Interviewer: The target is RNA 2',3'-cyclic phosphodiesterase from Methylomonas: MKRLFFALWPNQDTRRQCNQLSLKMLGCGKPVAANNLHVTLLFLGLVDAAGQQAVSKAACRIAIEPFCLAFDRVDFWKKPAIVCLRAEQVDRVLSTWVETLTVAALENGIAVDQRPYKPHVTLLRKAKQLPVAEFEPIIWRAEGFCLVESCSTPSGVEYRVLERWGLSA

The starting nanobody, numbered sequentially along its chain: QVQLVESGGGLVQVGGSLRLSCVVSGSKHPLVLLGWYRQAPGKRREMVADISLSGSTYYAGSVKGRFTISRDNAKKTSYLQMNNVKPEDTGVYYCRLLEFGSYWGQGTQVTVSS

Backbone model:
Amino acid sequence: MKRLFFALWPNQDTRRQCNQLSLKMLGCGKPVAANNLHVTLLFLGLVDAAGQQAVSKAACRIAIEPFCLAFDRVDFWKKPAIVCLRAEQVDRVLSTWVETLTVAALENGIAVDQRPYKPHVTLLRKAKQLPVAEFEPIIWRAEGFCLVESCSTPSGVEYRVLERWGLSA
Amino acid sequence: QVQLVESGGGLVQVGGSLRLSCVVSGSKHPLVLLGWYRQAPGKRREMVADISLSGSTYYAGSVKGRFTISRDNAKKTSYLQMNNVKPEDTGVYYCRLLEFGSYWGQGTQVTVSS
């Protein structure tokens, strides 16, 4: 069983911009490691090898249309104790990817969250307050998505990209 | 396999109404994003409206308030209700399905006359 999710994974420039922003917020929480920065599309939870193969096969068929997300606001979510970047507008392509992946998961017996999707990038964990920081909107260009494993290690959570789909040639 | 068939196009007078239908066949799962696009002569195909599996709708600014998209999931059909039509609404209207692929219908002509 692997703990899996679908995500947008940042390019180096986007990762650097998000990490640099988190450094302006060091007093408000614990920064997410730069290599762990991402936008979750859909959590699958614990999935066996057959389930993983089924959702990977379905994901391979999804039409890839590039779009941009403008992360233009910072929020503090008290309950999970995180500081995150939010995008005010969500492109319909992103919503369609999430809905299609949801259909694929449900058709393969994987229970998933079906609440309205709200993309975000977690910058700080164990956060205590909303930081005060000025920043230019961070443009996240999405040309595909990936399947990621969440691994628990003695040093914390490690994310491993298992498979990618998109305009990567 | 997946086929989209539009119907309901034709001639309509300025200020009139027309209802387009698109029936999807050959899909083995719930349809995800159903949309309508149009192309006027000499122009690029443009989005008109779409509706997600959850029922969330989006409209181009030029048709907002005049057109309504809806879907019947049991019949695998999307509808475009066109009210208060204008001459600039003239064109070929195409149904689209976006999900595990991008699929298009053959188009249906809508002509708005005075």

Designer: Every structure and binding effect here is predicted by computation, not measured.

Interviewer: Would you expect His29→Ser/Leu98→Val to loosen the binder's hold?

Designer: Yes, the predicted hold loosens sharply. His29 in CDR1 rests against target Glu107, and Leu98 in CDR3 against target Thr96. Both side chains shrink, but with no reliable docking of the mutant, the cause is unclear.

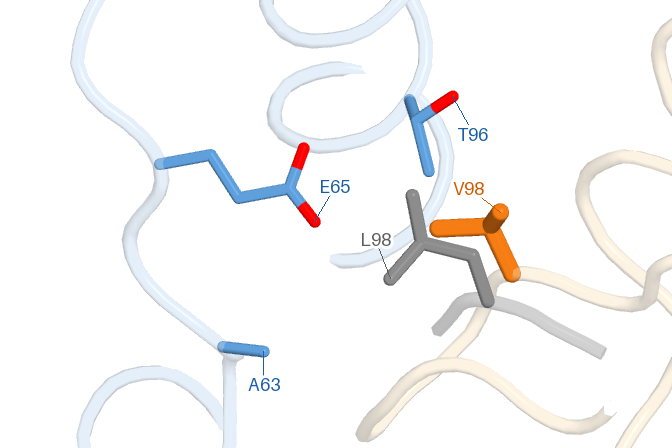
Leu98→Val near target Glu65 and Thr96, with the old side chain gray, the new one orange and target residues blue. Dashes in these pictures mark polar contacts in a single prediction; a bond that most other predictions lack is treated as absent in the text.

Interviewer: True or false: Leu53→Trp/Gly101→Asp changes binding very little.

Designer: False; predicted binding deteriorates badly, with no settled pose. Leu53 in CDR2 hydrogen-bonds through its backbone to target Glu99, and Gly101 in CDR3 grazes target Arg61 and Ala63. Tryptophan's bulk or the loss of glycine's flexibility could disturb either loop.

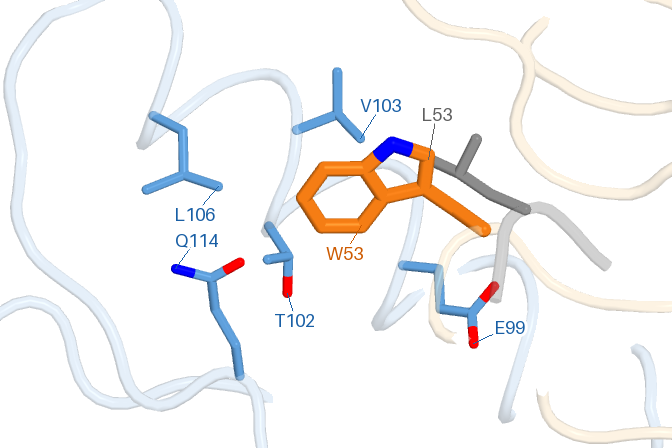
Leu53→Trp near target Glu99 and Val103.

Interviewer: Is binding preserved, improved or reduced following Asp50→Tyr/Ser52→Lys/Ser54→Tyr/Arg96→Tyr?

Designer: Greatly reduced, in the prediction. Asp50 and Arg96 form salt bridges with target Arg92 and Glu65, while both serines hydrogen-bond to target Glu99. Replacing so much of the polar network probably explains why no convincing complex forms.

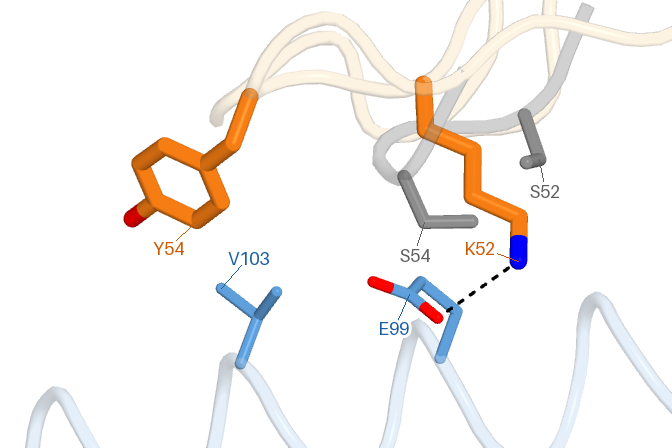
Ser52→Lys/Ser54→Tyr near target Glu99 and Val103.

Interviewer: If we swap in Ser54→Gly/Phe100→Met, does the binder hold on any differently?

Designer: Yes, it is predicted to lose much of its hold, and its placement becomes uncertain. Glycine lacks the hydroxyl Ser54 offers target Glu99. Phe100 in CDR3 nestles among target Ala58, Arg61, Thr100, Val103 and Ala104, where flexible methionine may be a poor substitute for a flat ring.

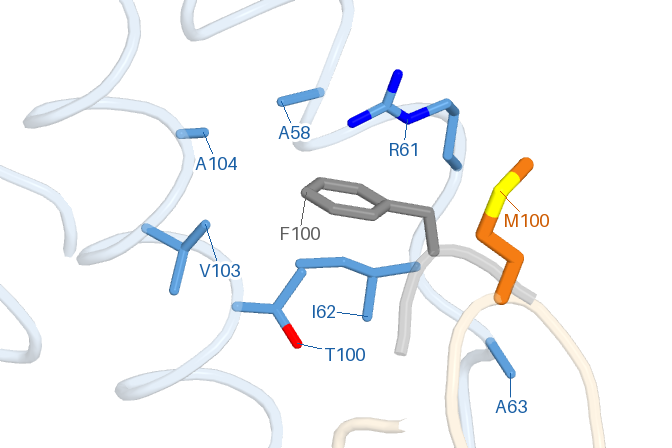
Phe100→Met among target Ala58, Arg61, Thr100 and Ala104.

Interviewer: Would you expect His29→Ser/Tyr58→Asn/Leu98→Val/Ser102→Glu to loosen the hold?

Designer: No, the predicted hold tightens, and this becomes the parent sequence. Ser29 hydrogen-bonds to target Glu107, where histidine only packed. Val98 still meets target Thr96, Asn58 newly brushes target Arg92, and Glu102 has no lasting contact. Leu33 gains packing on target Arg92, while Arg96 loses its salt bridge and Phe100 leaves target Val103. The replacements at 29 and 98 fared badly as a pair, so those at 58 or 102 apparently change their effect.

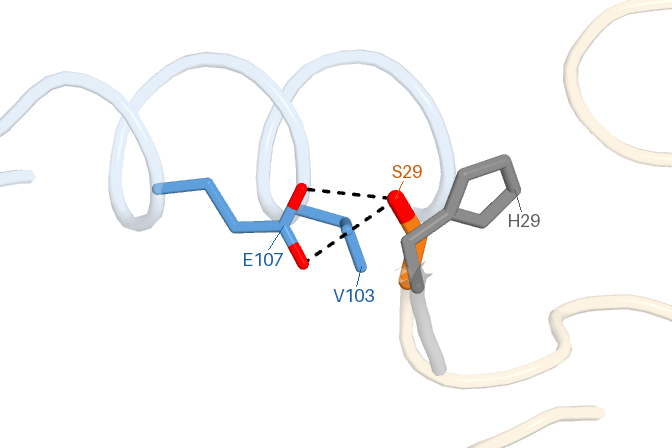
His29→Ser near target Val103 and Glu107.

Interviewer: True or false: compared with the new parent sequence, Leu33→Glu/Asp50→Glu/Leu53→Ile/Val98→Ile changes binding very little.

Designer: False; computed binding falls steeply, without a dependable pose. Leu33 and Asp50 both engage target Arg92. Glutamates might seem suited to arginine, but two close together could repel each other. The isoleucines also reshape residues beside target Glu99 and Thr96.

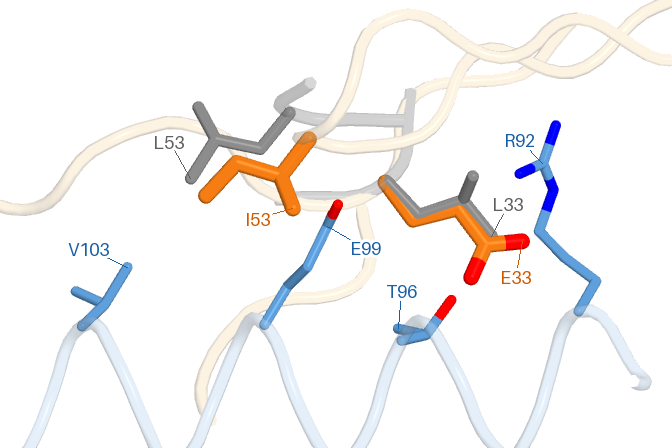
Leu33→Glu/Leu53→Ile overlaid on the parent pose, near target Arg92, Thr96 and Glu99.

Interviewer: Is binding preserved, improved or reduced following Leu53→Met/Phe100→Asp?

Designer: Predicted binding is much reduced, and docking is unresolved. Phe100 now lies against target Ala58, Arg61, Ile62 and Thr100, and small, charged aspartate probably cannot cover that surface. Methionine may also disturb the backbone bond to target Glu99.

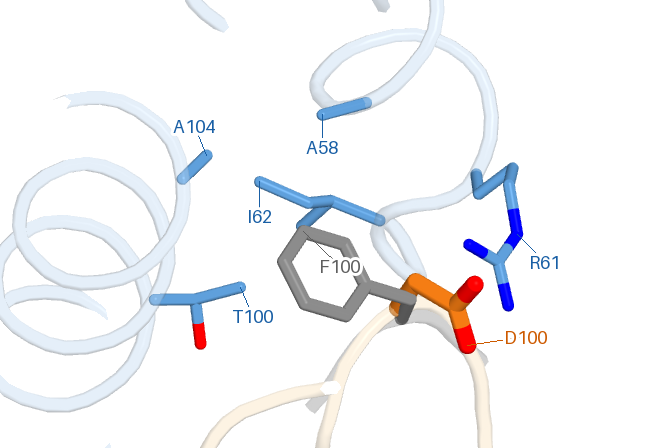
Phe100→Asp overlaid on the parent pose, near target Ala58, Arg61, Ile62 and Thr100.

Interviewer: If we swap in Pro30→Gln/Leu33→Asp/Val98→Gly/Phe100→Tyr, does the hold differ?

Designer: Yes, the modelled hold is far weaker, with no clear pose. Pro30, Leu33 and Val98 pack against target Val103, Arg92 and Thr96 respectively. All three nonpolar side chains become polar or vanish, so the loss cannot be pinned on tyrosine's extra hydroxyl.

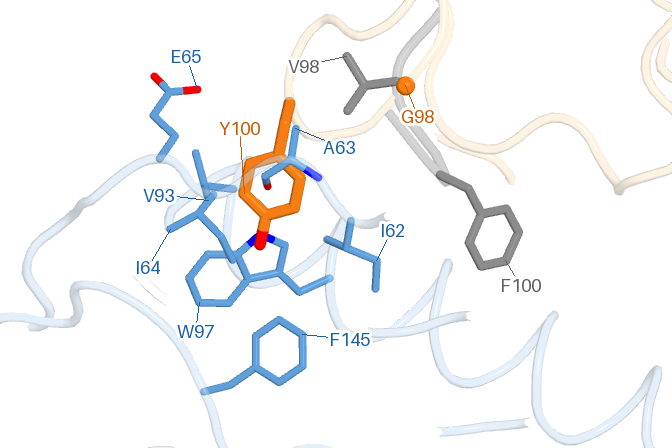
Phe100→Tyr/Val98→Gly overlaid on the parent pose, near target Ile62, Ala63 and Glu65.

Interviewer: Would you expect Leu53→Thr/Phe100→Val to loosen the hold?

Designer: Yes, it is predicted to loosen greatly, leaving no trustworthy complex. Valine is nonpolar but probably too short to span Phe100's site. Threonine branches next to the backbone and might shift the bond to target Glu99.

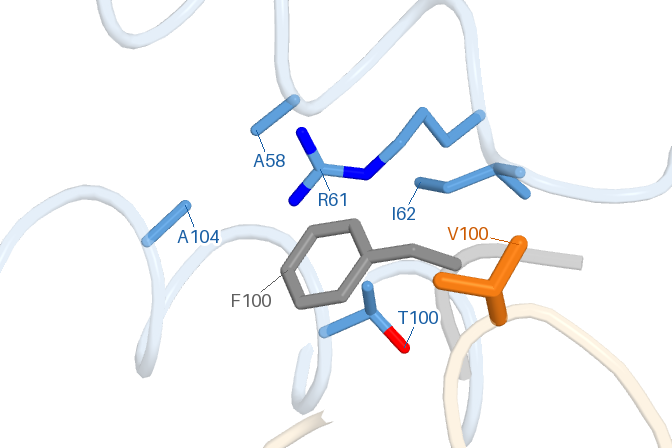
Phe100→Val near target Ala58, Arg61, Ile62 and Thr100.

Interviewer: True or false: Ser29→Gly/Leu53→Phe/Arg96→Lys/Val98→Leu changes binding very little.

Designer: False; predicted binding deteriorates severely, and no pose stands out. Glycine removes the hydroxyl available to target Glu107, and phenylalanine adds bulk beside target Glu99. These seem likelier causes than altering Arg96, now only skimming target Glu65, or restoring Leu98.

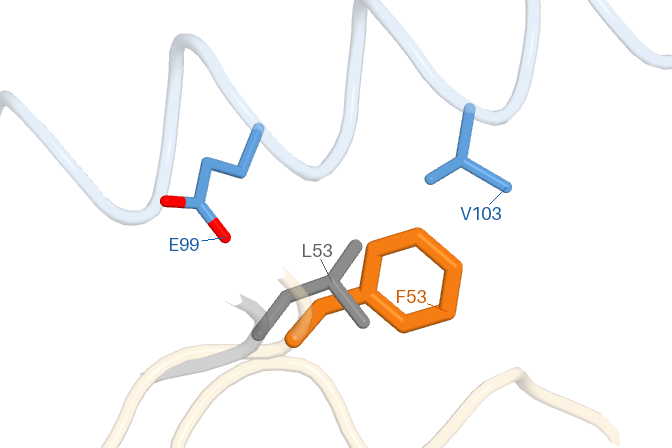
Leu53→Phe near target Glu99 and Val103.

Interviewer: Is binding preserved, improved or reduced following Pro30→Ala/Gly101→Glu?

Designer: Improved, by prediction, and both carry forward. Ala30 keeps proline's contact with target Val103, while Glu101 only grazes target Ala63. The gains are nearby backbone hydrogen bonds, from binder Glu99 to target Thr100 and from Phe100 to target Ala63. The loops may be seating better, though neither replacement can take sole credit.

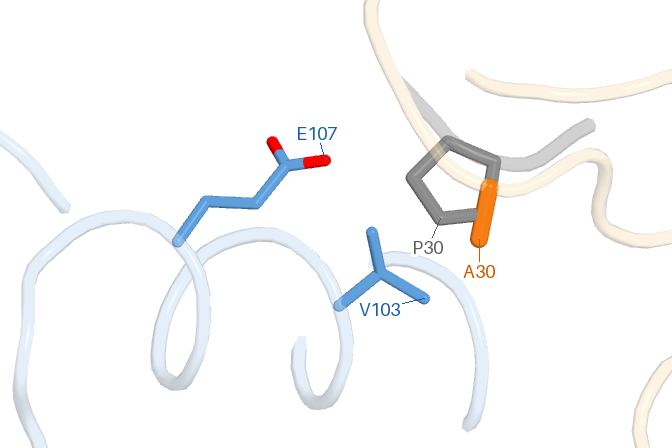
Pro30→Ala near target Val103 and Glu107.

Interviewer: If we swap in Thr57→Ile/Asn58→Leu, does the hold differ?

Designer: Yes, the predicted hold drops markedly and the binder shifts position. Both original CDR2 residues lightly touch target Arg92, and neither replacement keeps a steady contact. Polar groups may suit this edge better, although such faint contacts hardly explain so large a loss.

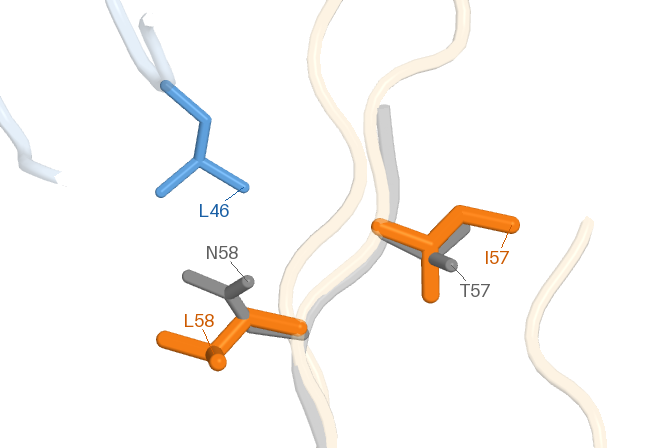
Asn58→Leu/Thr57→Ile near target Leu46, with the old binder overlaid on the new pose.

Interviewer: Would you expect Ser52→Lys/Thr57→Arg to loosen the hold?

Designer: Yes, drastically in the model, with no stable placement. Ser52 sits lightly against target Arg92 and Glu99. Lysine could pair with the glutamate, but both replacements bring positive charge near Arg92, which plausibly repels them.

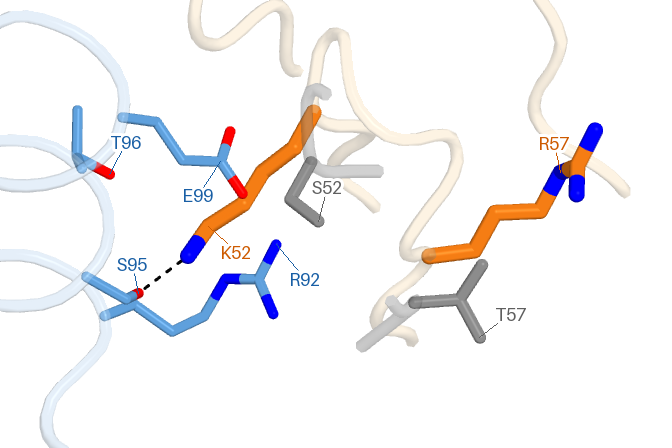
Ser52→Lys/Thr57→Arg near target Arg92 and Glu99.

Interviewer: True or false: Ser52→Glu/Leu53→Arg/Ser56→Arg/Thr57→His changes binding very little.

Designer: False; predicted binding is far poorer, and the pose is indeterminate. Leu53 both packs against and hydrogen-bonds to target Glu99, while Ser56's backbone bonds to target Arg92. Glu52 and Arg56 could each face a like charge, and all four replacements may crowd CDR2.

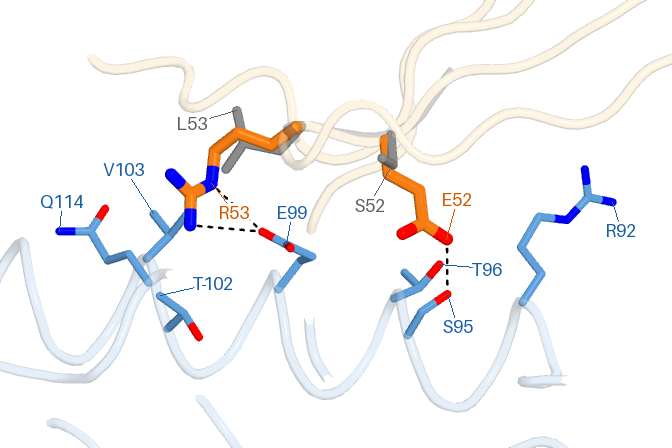
Leu53→Arg/Ser52→Glu near target Arg92, Thr96 and Glu99.

Interviewer: Is binding preserved, improved or reduced following Leu33→Thr/Leu53→Ile?

Designer: Heavily reduced, as computed, with no credible docking. Each leucine gives way to a side chain branched nearer the backbone. Their packing against target Arg92 and Glu99 may depend on shape as well as nonpolar character.

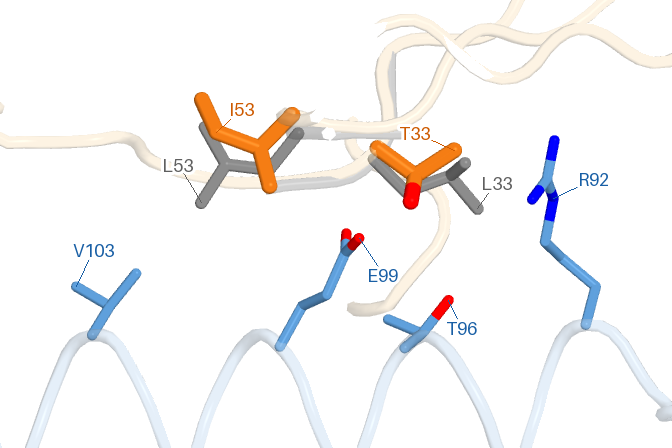
Leu53→Ile/Leu33→Thr overlaid on the parent pose, near target Arg92 and Glu99.

Interviewer: If we swap in Val32→Asp/Phe100→Leu, does the hold differ?

Designer: Yes, most of the predicted hold goes, along with any definite pose. Val32 in CDR1 leans on target Glu99, which would likely repel aspartate. Leucine also lacks the ring that lies against target Ala58, Arg61, Ile62 and Thr100.

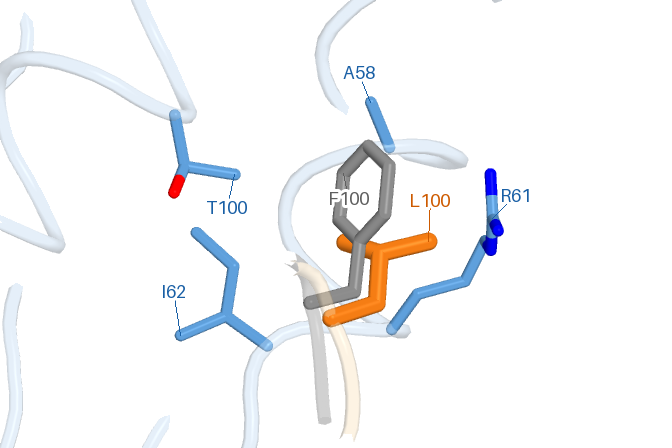
Phe100→Leu overlaid on the parent pose, near target Ala58, Arg61, Ile62 and Thr100.

Interviewer: Would you expect Ile51→Thr/Ser52→Leu to loosen the hold?

Designer: No, the predicted hold tightens, and both are kept. Thr51, like isoleucine, only brushes target Arg92. Leu52 reaches beyond serine to pack on target Arg92, Ser95, Thr96 and Glu99, probably covering their carbon-rich parts without adding charge. Ala30 gains a backbone bond to target Glu107, Val32 reaches target Val103, and Leu33 moves from target Arg92 to Thr96. Binder Glu99 loses its backbone bond, and Phe100 leaves target Ile62. The contacts point to Leu52, though it is never tested alone.

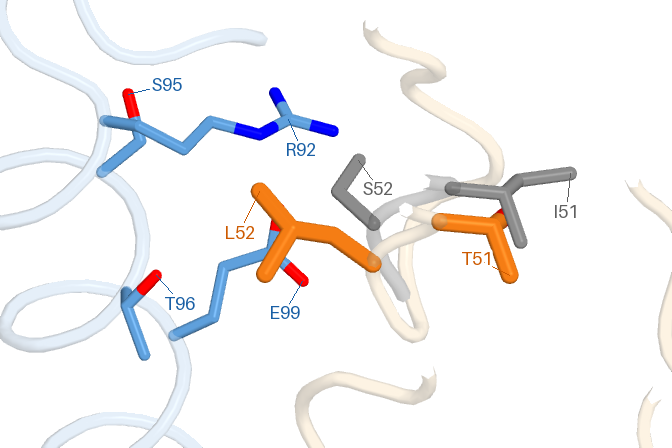
Ser52→Leu/Ile51→Thr near target Arg92, Ser95, Thr96 and Glu99.

Interviewer: Which design comes out best?

Designer: That last mutant, with a confidently modelled interface and far better predicted binding than the start: QVQLVESGGGLVQVGGSLRLSCVVSGSKSALVLLGWYRQAPGKRREMVADTLLSGSTNYAGSVKGRFTISRDNAKKTSYLQMNNVKPEDTGVYYCRLVEFEEYWGQGTQVTVSS

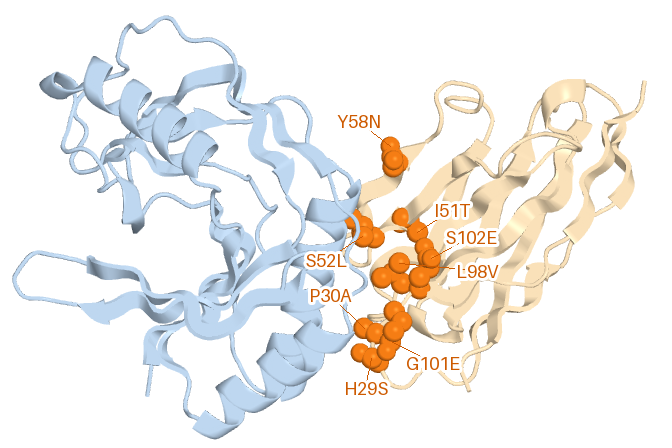
The final complex, with the target pale blue, the binder pale orange and side chains that differ from the start as orange spheres.

Interviewer: What does this target want from a binder?

Designer: The predictions favor nonpolar cover along its helical surface from Arg92 to Glu107, supplied by binder Ala30, Val32, Leu33, Leu52 and Val98. Binder Phe100 adds a ring against target Ala58, Arg61, Thr100 and Ala104.

Around that, they favor small polar residues and matched charges. Binder Ser29 bonds to target Glu107, Ser54 and Leu53's backbone to target Glu99, and Asp50 and Ser56 to target Arg92. In the final model, binder Arg96 again pairs with target Glu65, and binder Glu99 and Glu101 with target Arg61.

They disfavor charge at binder positions 32, 33 and 52, nonpolar replacements at 57 and 58 together, and every mutant that replaces Leu53 or Phe100. Since replacements always come in groups, these warnings apply to combinations more firmly than to any single residue.